Nanobody mutations against RNA polymerase subunit epsilon

The target, DNA-directed RNA polymerase subunit epsilon from Staphylococcaceae, has this sequence: MAIFKVFFQEVNNKRIIRETTRTRYFEANSESEVRVALKGEDYNIEFVQELSPEHLQYEEANNPDYKVENV

The starting nanobody has this sequence: QVQLQESGGGLVQAGGSLRLSCVASGRTISDLNMVWFRQAPGKERKFVAAITRRNTYYAESVKGRFTISRDNAKNTVHLQMNSLKPEDTAVYYCHSDDYRYYENYWGKGTQVTVSS

Here is the predicted structure of the unmutated complex.
């Protein structure tokens, strides 16, 4: 299991409806698992990052909306 | 909006040093968390270092070799890279987070190539 940070934009019928990139965090076994879990969402996924321990420390300490979801 | 511009990349021999700079415009960097990422060919962007108002953070692979700092007067973040290794070869991106507005910004990147 690892934690992944997903950078995405919200879309409707493949059109971007919110220009600002948003982020969500998931615990999963792989990036593929995260992408499959998000298939039903109206997102344009820009990229996915696996969080190293130090990257996780930064995110957890500095993002007040930090919340890890399960796939 | 916020624009980030990296500079200082180049070709260097293993064991050498480079100093990257990231100049921000549109916002004062003291209000932002500033982060360096790098992307090697065919790989994901990986966390390198971050600086916040209170703390610094480093990936394990760069601790003791890289130092992140900021110059608020010049609205600039620096990454001092010492004891460079071929595995440090990547495009280095400057990134900023603004959690007050749920916004983040990316620079266009600067290439660092470390030859053996």

The target site combines a helical stretch, including Glu54, His55, Tyr58 and Asn62, with strand residues such as Lys5, Phe7 and Thr23 and neighboring loops. All structures and binding effects here are computed, not measured, and may be mistaken. Numbering is sequential along each chain, rather than by an antibody scheme. Mutations are always in the binder, and each variant is compared with the baseline, the best design so far.

What happens on changing tyrosine 57 to alanine and tyrosine 99 to serine? The variant scores far below the starting design, with no reliable binding pose. Binder Tyr57 in CDR2 had packed on target Gln57 and Tyr58 and hydrogen-bonded to Asn62, while binder Tyr99 in CDR3 lay against target Asn62, Asn63 and Pro64. Losing either ring could be responsible.

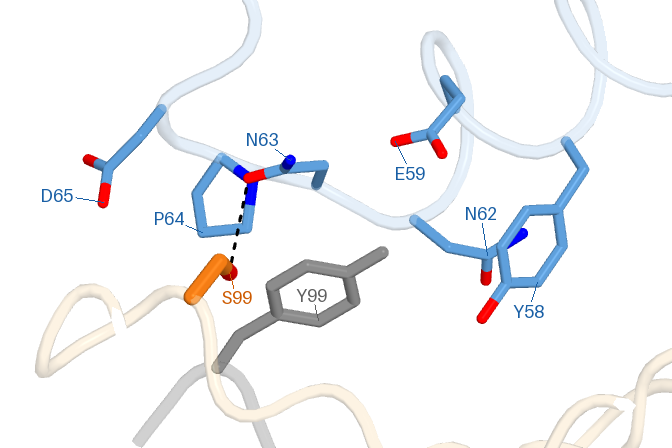
Tyrosine 99 to serine, with the old side chain gray, the new one orange, and target residues including Asn62, Asn63 and Pro64 blue. Throughout, dashed lines are the polar contacts of just the one model drawn; the description keeps to bonds found in a majority of the models.

What about alanine 59 to valine with asparagine 104 to isoleucine? Predicted affinity is higher, and this becomes the baseline. In CDR3, Ile104 trades a hydrogen bond to the target's Thr21 backbone for packing on Phe7 and Thr21, which plausibly suits its nonpolar side chain. Val59 in CDR2 only grazes the target. Binder Asp97 also swaps a hydrogen bond to target Tyr58 for a salt bridge with Lys5. Neither mutation can take sole credit.

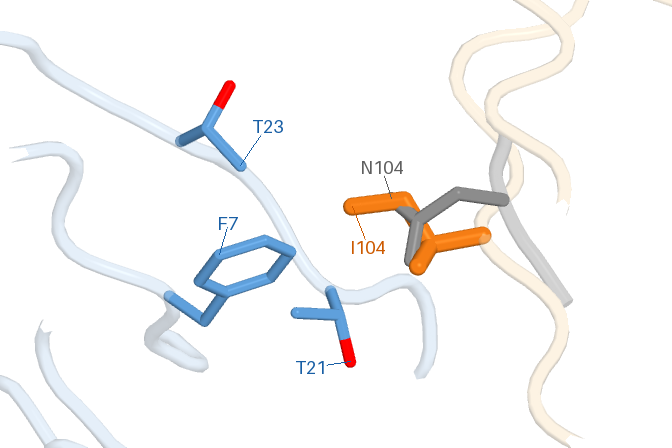
Asparagine 104 to isoleucine, with target Phe7, Thr21 and Thr23.

How does histidine 95 to leucine fare? It scores level with the baseline and is not kept. Either side chain at this CDR3 position only brushes target Phe7, and contact shifts elsewhere seem to cancel.

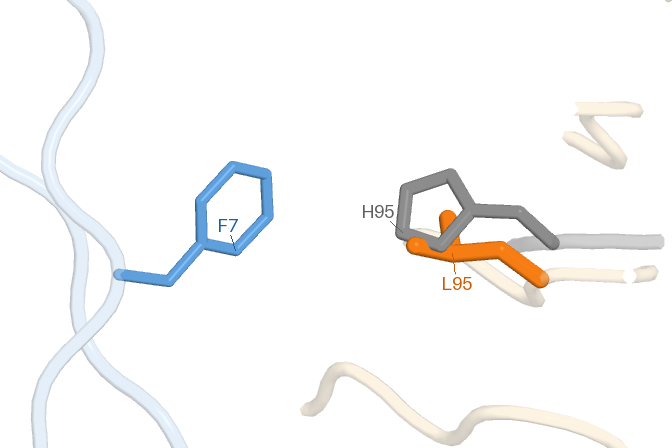
Histidine 95 to leucine, with target Phe7.

What does tyrosine 58 to glutamate do? Predicted affinity is about unchanged, so the baseline stands. This CDR2 residue hardly reaches target Glu54 in either form, probably too little for the added negative charge to matter.

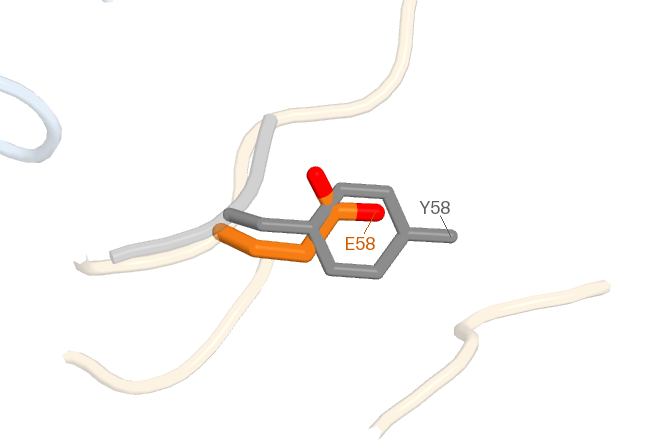
Tyrosine 58 to glutamate, with no target residue near enough to draw.

What follows from threonine 52 to isoleucine? The mutation is computed to be strongly unfavorable, leaving no dependable pose. Thr52 in CDR2 had rested against target Tyr58. The larger side chain may not fit there, or the hydroxyl may be needed.

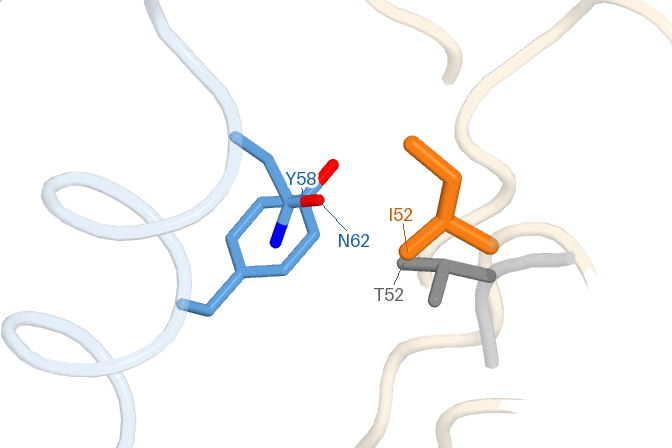
Threonine 52 to isoleucine, with target Tyr58 and Asn62.

How does isoleucine 104 to glycine compare? It scores below the baseline. Glycine makes a backbone hydrogen bond with target Thr21 but gives up the packing on Phe7 and Thr21, and binder Asp97 loses its salt bridge. The nonpolar contact appears to be worth more than the hydrogen bond.

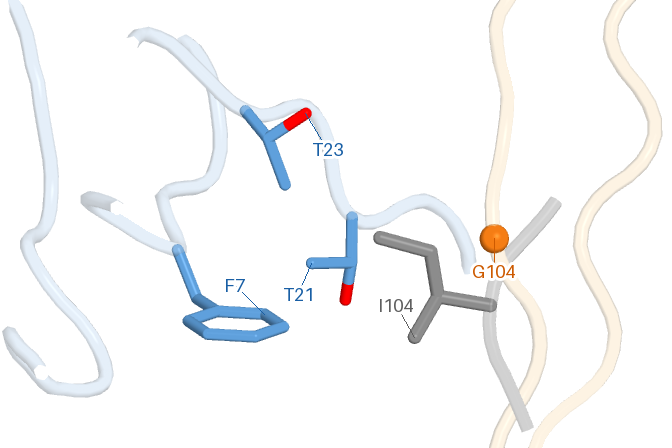
Isoleucine 104 to glycine, with target Phe7, Thr21 and Thr23.

What is the effect of tyrosine 99 to phenylalanine? The variant scores about the same and is set aside. A hydrogen bond to target Glu59 disappears, but the ring still lies on Asn62, Asn63 and Pro64, suggesting that the hydroxyl is dispensable.

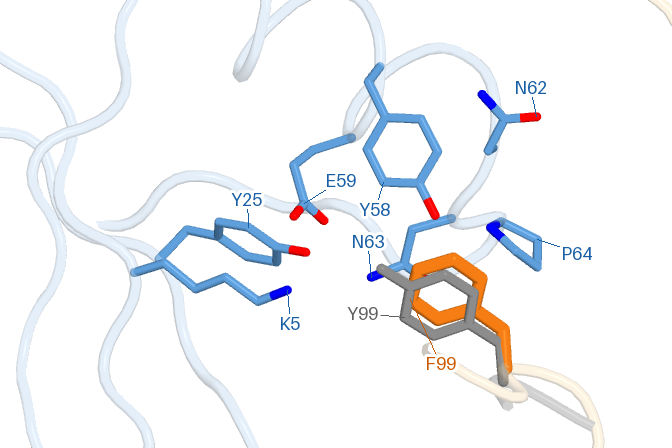
Tyrosine 99 to phenylalanine, with target Glu59, Asn62, Asn63 and Pro64.

What about tyrosine 57 to alanine with tyrosine 102 to tryptophan? Predicted affinity is much lower. Ala57 keeps none of the tyrosine's contacts, and binder Thr52 also comes away from target Tyr58. In CDR3, Trp102 exchanges a hydrogen bond to target Asp65 for packing on Arg22. Both variants containing Ala57 fall sharply, which casts suspicion on it without isolating it.

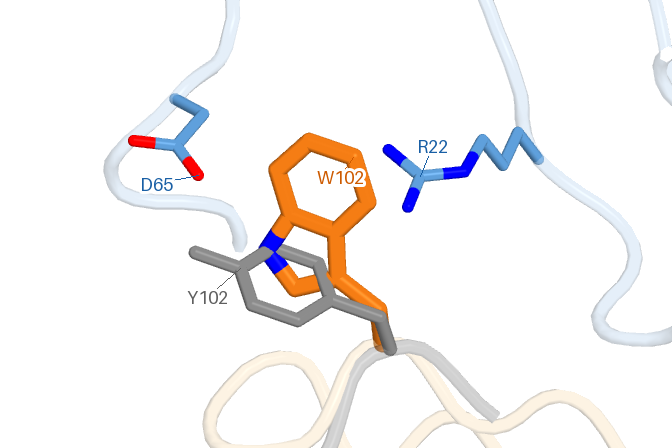
Tyrosine 102 to tryptophan, with target Arg22 and Asp65.

How do alanine 50 to threonine and tyrosine 99 to histidine fare together? They score far below the baseline, and no trustworthy pose emerges. Ala50 in CDR2 had touched target Tyr58, where threonine may be too bulky. Histidine may also cover target Asn62, Asn63 and Pro64 less well than tyrosine, and the two effects cannot be separated.

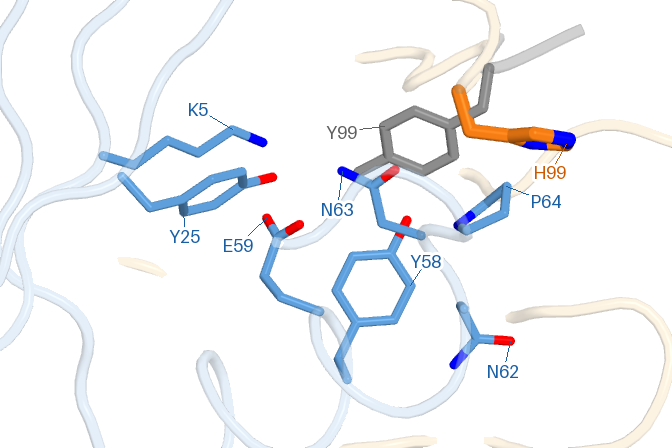
Tyrosine 99 to histidine, with target Glu59, Asn62, Asn63 and Pro64.

What does aspartate 97 to glutamine do? It is computed to be favorable and joins the baseline. The CDR3 aspartate had a salt bridge with target Lys5 but also sat near negatively charged Glu59. Neutral glutamine hydrogen-bonds to target Lys5 and Thr23, so it probably retains polar contact while removing the repulsion.

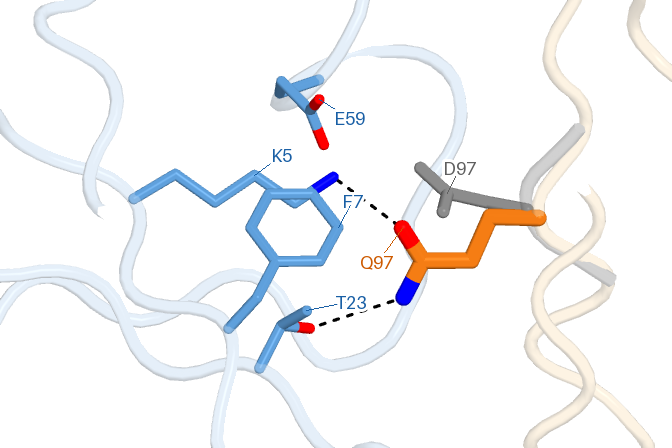
Aspartate 97 to glutamine, with target Lys5, Thr23 and Glu59.

What happens with isoleucine 104 to proline? Predicted affinity is lower. Proline still packs on target Phe7 and Thr21, so the local contacts do not explain the drop. Its rigid backbone may suit this loop poorly.

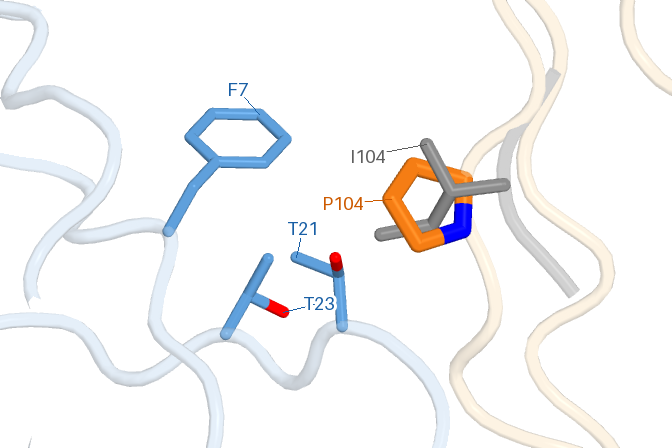
Isoleucine 104 to proline, with target Phe7, Thr21 and Thr23.

How does valine 35 to leucine compare? The variant scores below the baseline. Both side chains at this CDR1 position pack on target Tyr58. With leucine, binder Asn33 and Gln97 hydrogen-bond to that tyrosine, but Gln97 lets go of target Lys5 and Thr23. The extra bulk may disturb a better arrangement.

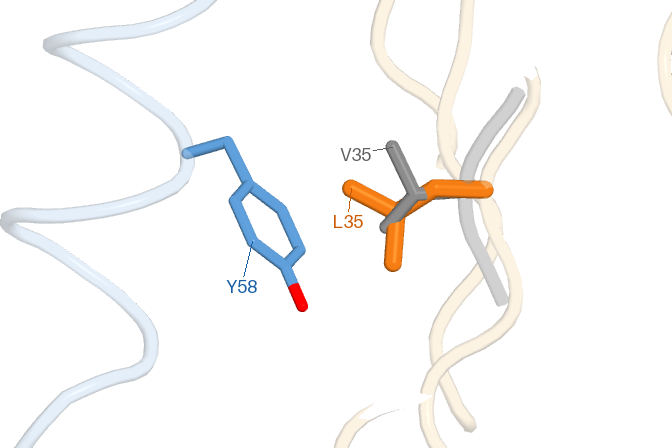
Valine 35 to leucine, with target Tyr58.

What about tyrosine 99 to phenylalanine with tyrosine 101 to arginine? The pair scores above the baseline and is carried forward. Phe99 keeps the ring packing but drops hydrogen bonds to target Lys5 and Glu59, while CDR3 position 101 has no lasting contact before or after. Binder Tyr102 regains its hydrogen bond to target Asp65. Arginine might complement this acidic target at long range, but Phe99 was neutral only on an earlier baseline, so the credit is uncertain.

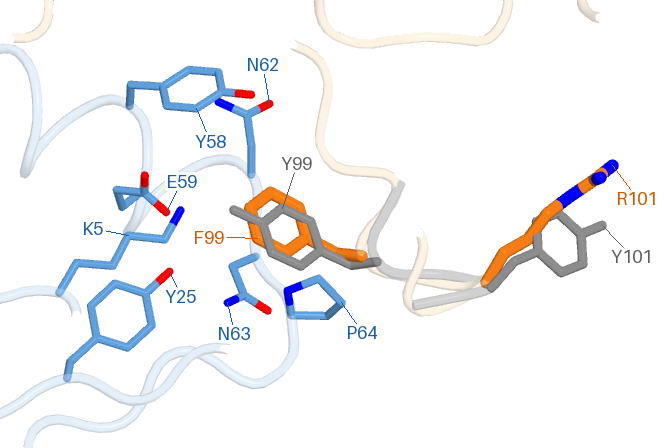
Tyrosine 99 to phenylalanine and tyrosine 101 to arginine, with target Lys5, Glu59, Asn62, Asn63 and Pro64.

What follows from tyrosine 57 to histidine with isoleucine 104 to valine? The combination is computed to be unfavorable. His57 still meets target Tyr58 but loses the packing on Gln57 and the hydrogen bond to Asn62. Val104 keeps isoleucine's partners, so position 57 is the likelier cause, though the smaller valine could contribute.

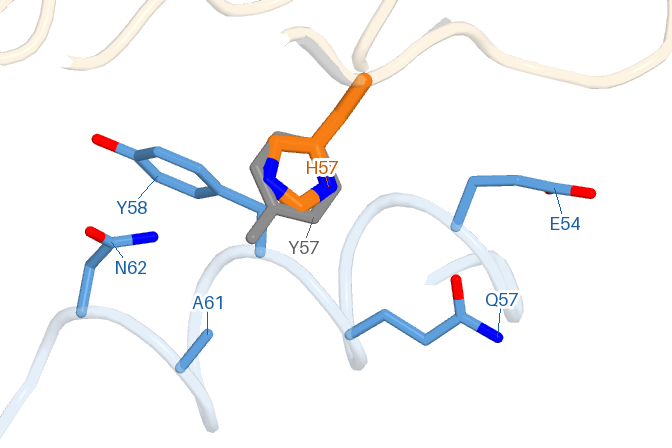
Tyrosine 57 to histidine, with target Gln57, Tyr58 and Asn62.

How do tyrosine 58 to arginine and tyrosine 102 to methionine fare? Predicted affinity hardly moves, and neither is kept. Binder Arg58 remains at the fringe of target Glu54, while Met102 replaces the hydrogen bond to target Asp65 with packing on Arg22.

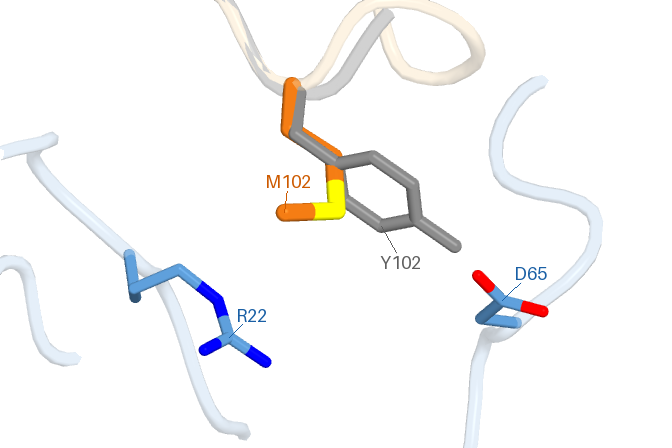
Tyrosine 102 to methionine, with target Arg22 and Asp65.

And tyrosine 102 to methionine alone? It scores on a par with the baseline, which stays. The same exchange of target Asp65 for Arg22 occurs, suggesting that the two contacts are of similar value.

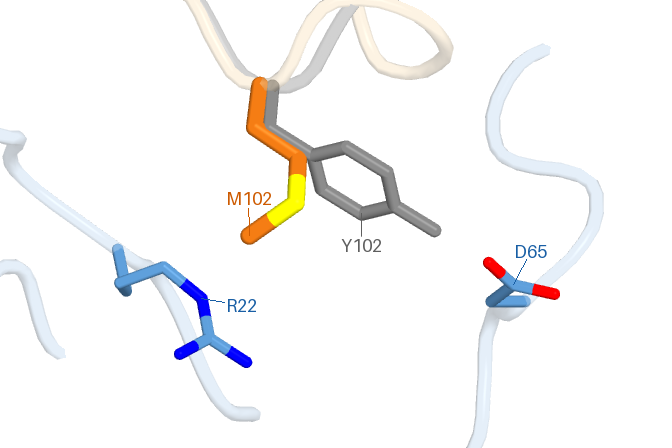
Tyrosine 102 to methionine as a single mutation, with target Arg22 and Asp65.

What does asparagine 55 to glycine do? It is computed to be roughly neutral and is not adopted. This CDR2 position has no persistent target contact either way. Nearby, binder Thr52 and Arg54 gain hydrogen bonds to target Asn62 and the Ala61 backbone, without evident benefit.

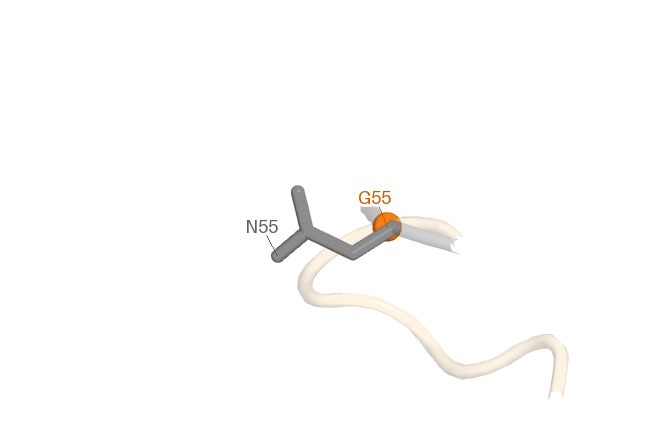
Asparagine 55 to glycine, with no target residue near enough to draw.

The best design carries Val59, Gln97, Phe99, Arg101 and Ile104, and scores far above the start with a confidently predicted interface. Its sequence is: QVQLQESGGGLVQAGGSLRLSCVASGRTISDLNMVWFRQAPGKERKFVAAITRRNTYYVESVKGRFTISRDNAKNTVHLQMNSLKPEDTAVYYCHSQDFRRYEIYWGKGTQVTVSS

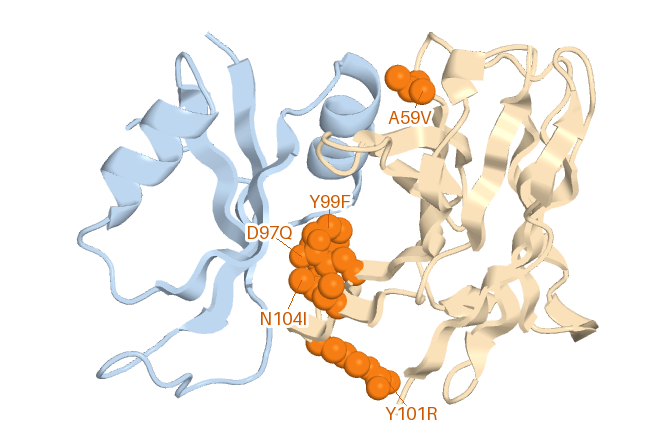
The final complex, with the target pale blue, the binder pale orange, and side chains that differ from the start as orange spheres.

The predictions favor a close fit around target Tyr58, made by binder Asn33, Val35, Phe47, Ala50, Thr52 and Tyr57. Tyrosine is preferred at 57, where it also reaches target Gln57 and Asn62, although its replacements all come paired with other mutations. Binder Phe37 and Trp106 add framework packing on target Gln49 and His55 and on target Phe7 and Phe47, respectively, but go untested.

In CDR3, the predictions favor neutral glutamine at 97 for target Lys5 and Thr23, phenylalanine or tyrosine at 99 against target Asn62 to Pro64, and isoleucine at 104 against target Phe7 and Thr21. Binder positions 55, 58, 95 and 102 tolerate some change. The things to avoid are added bulk at 35, 52 and possibly 50, negative charge at 97, glycine or proline at 104, and probably the loss of the large ring at 57 or 99.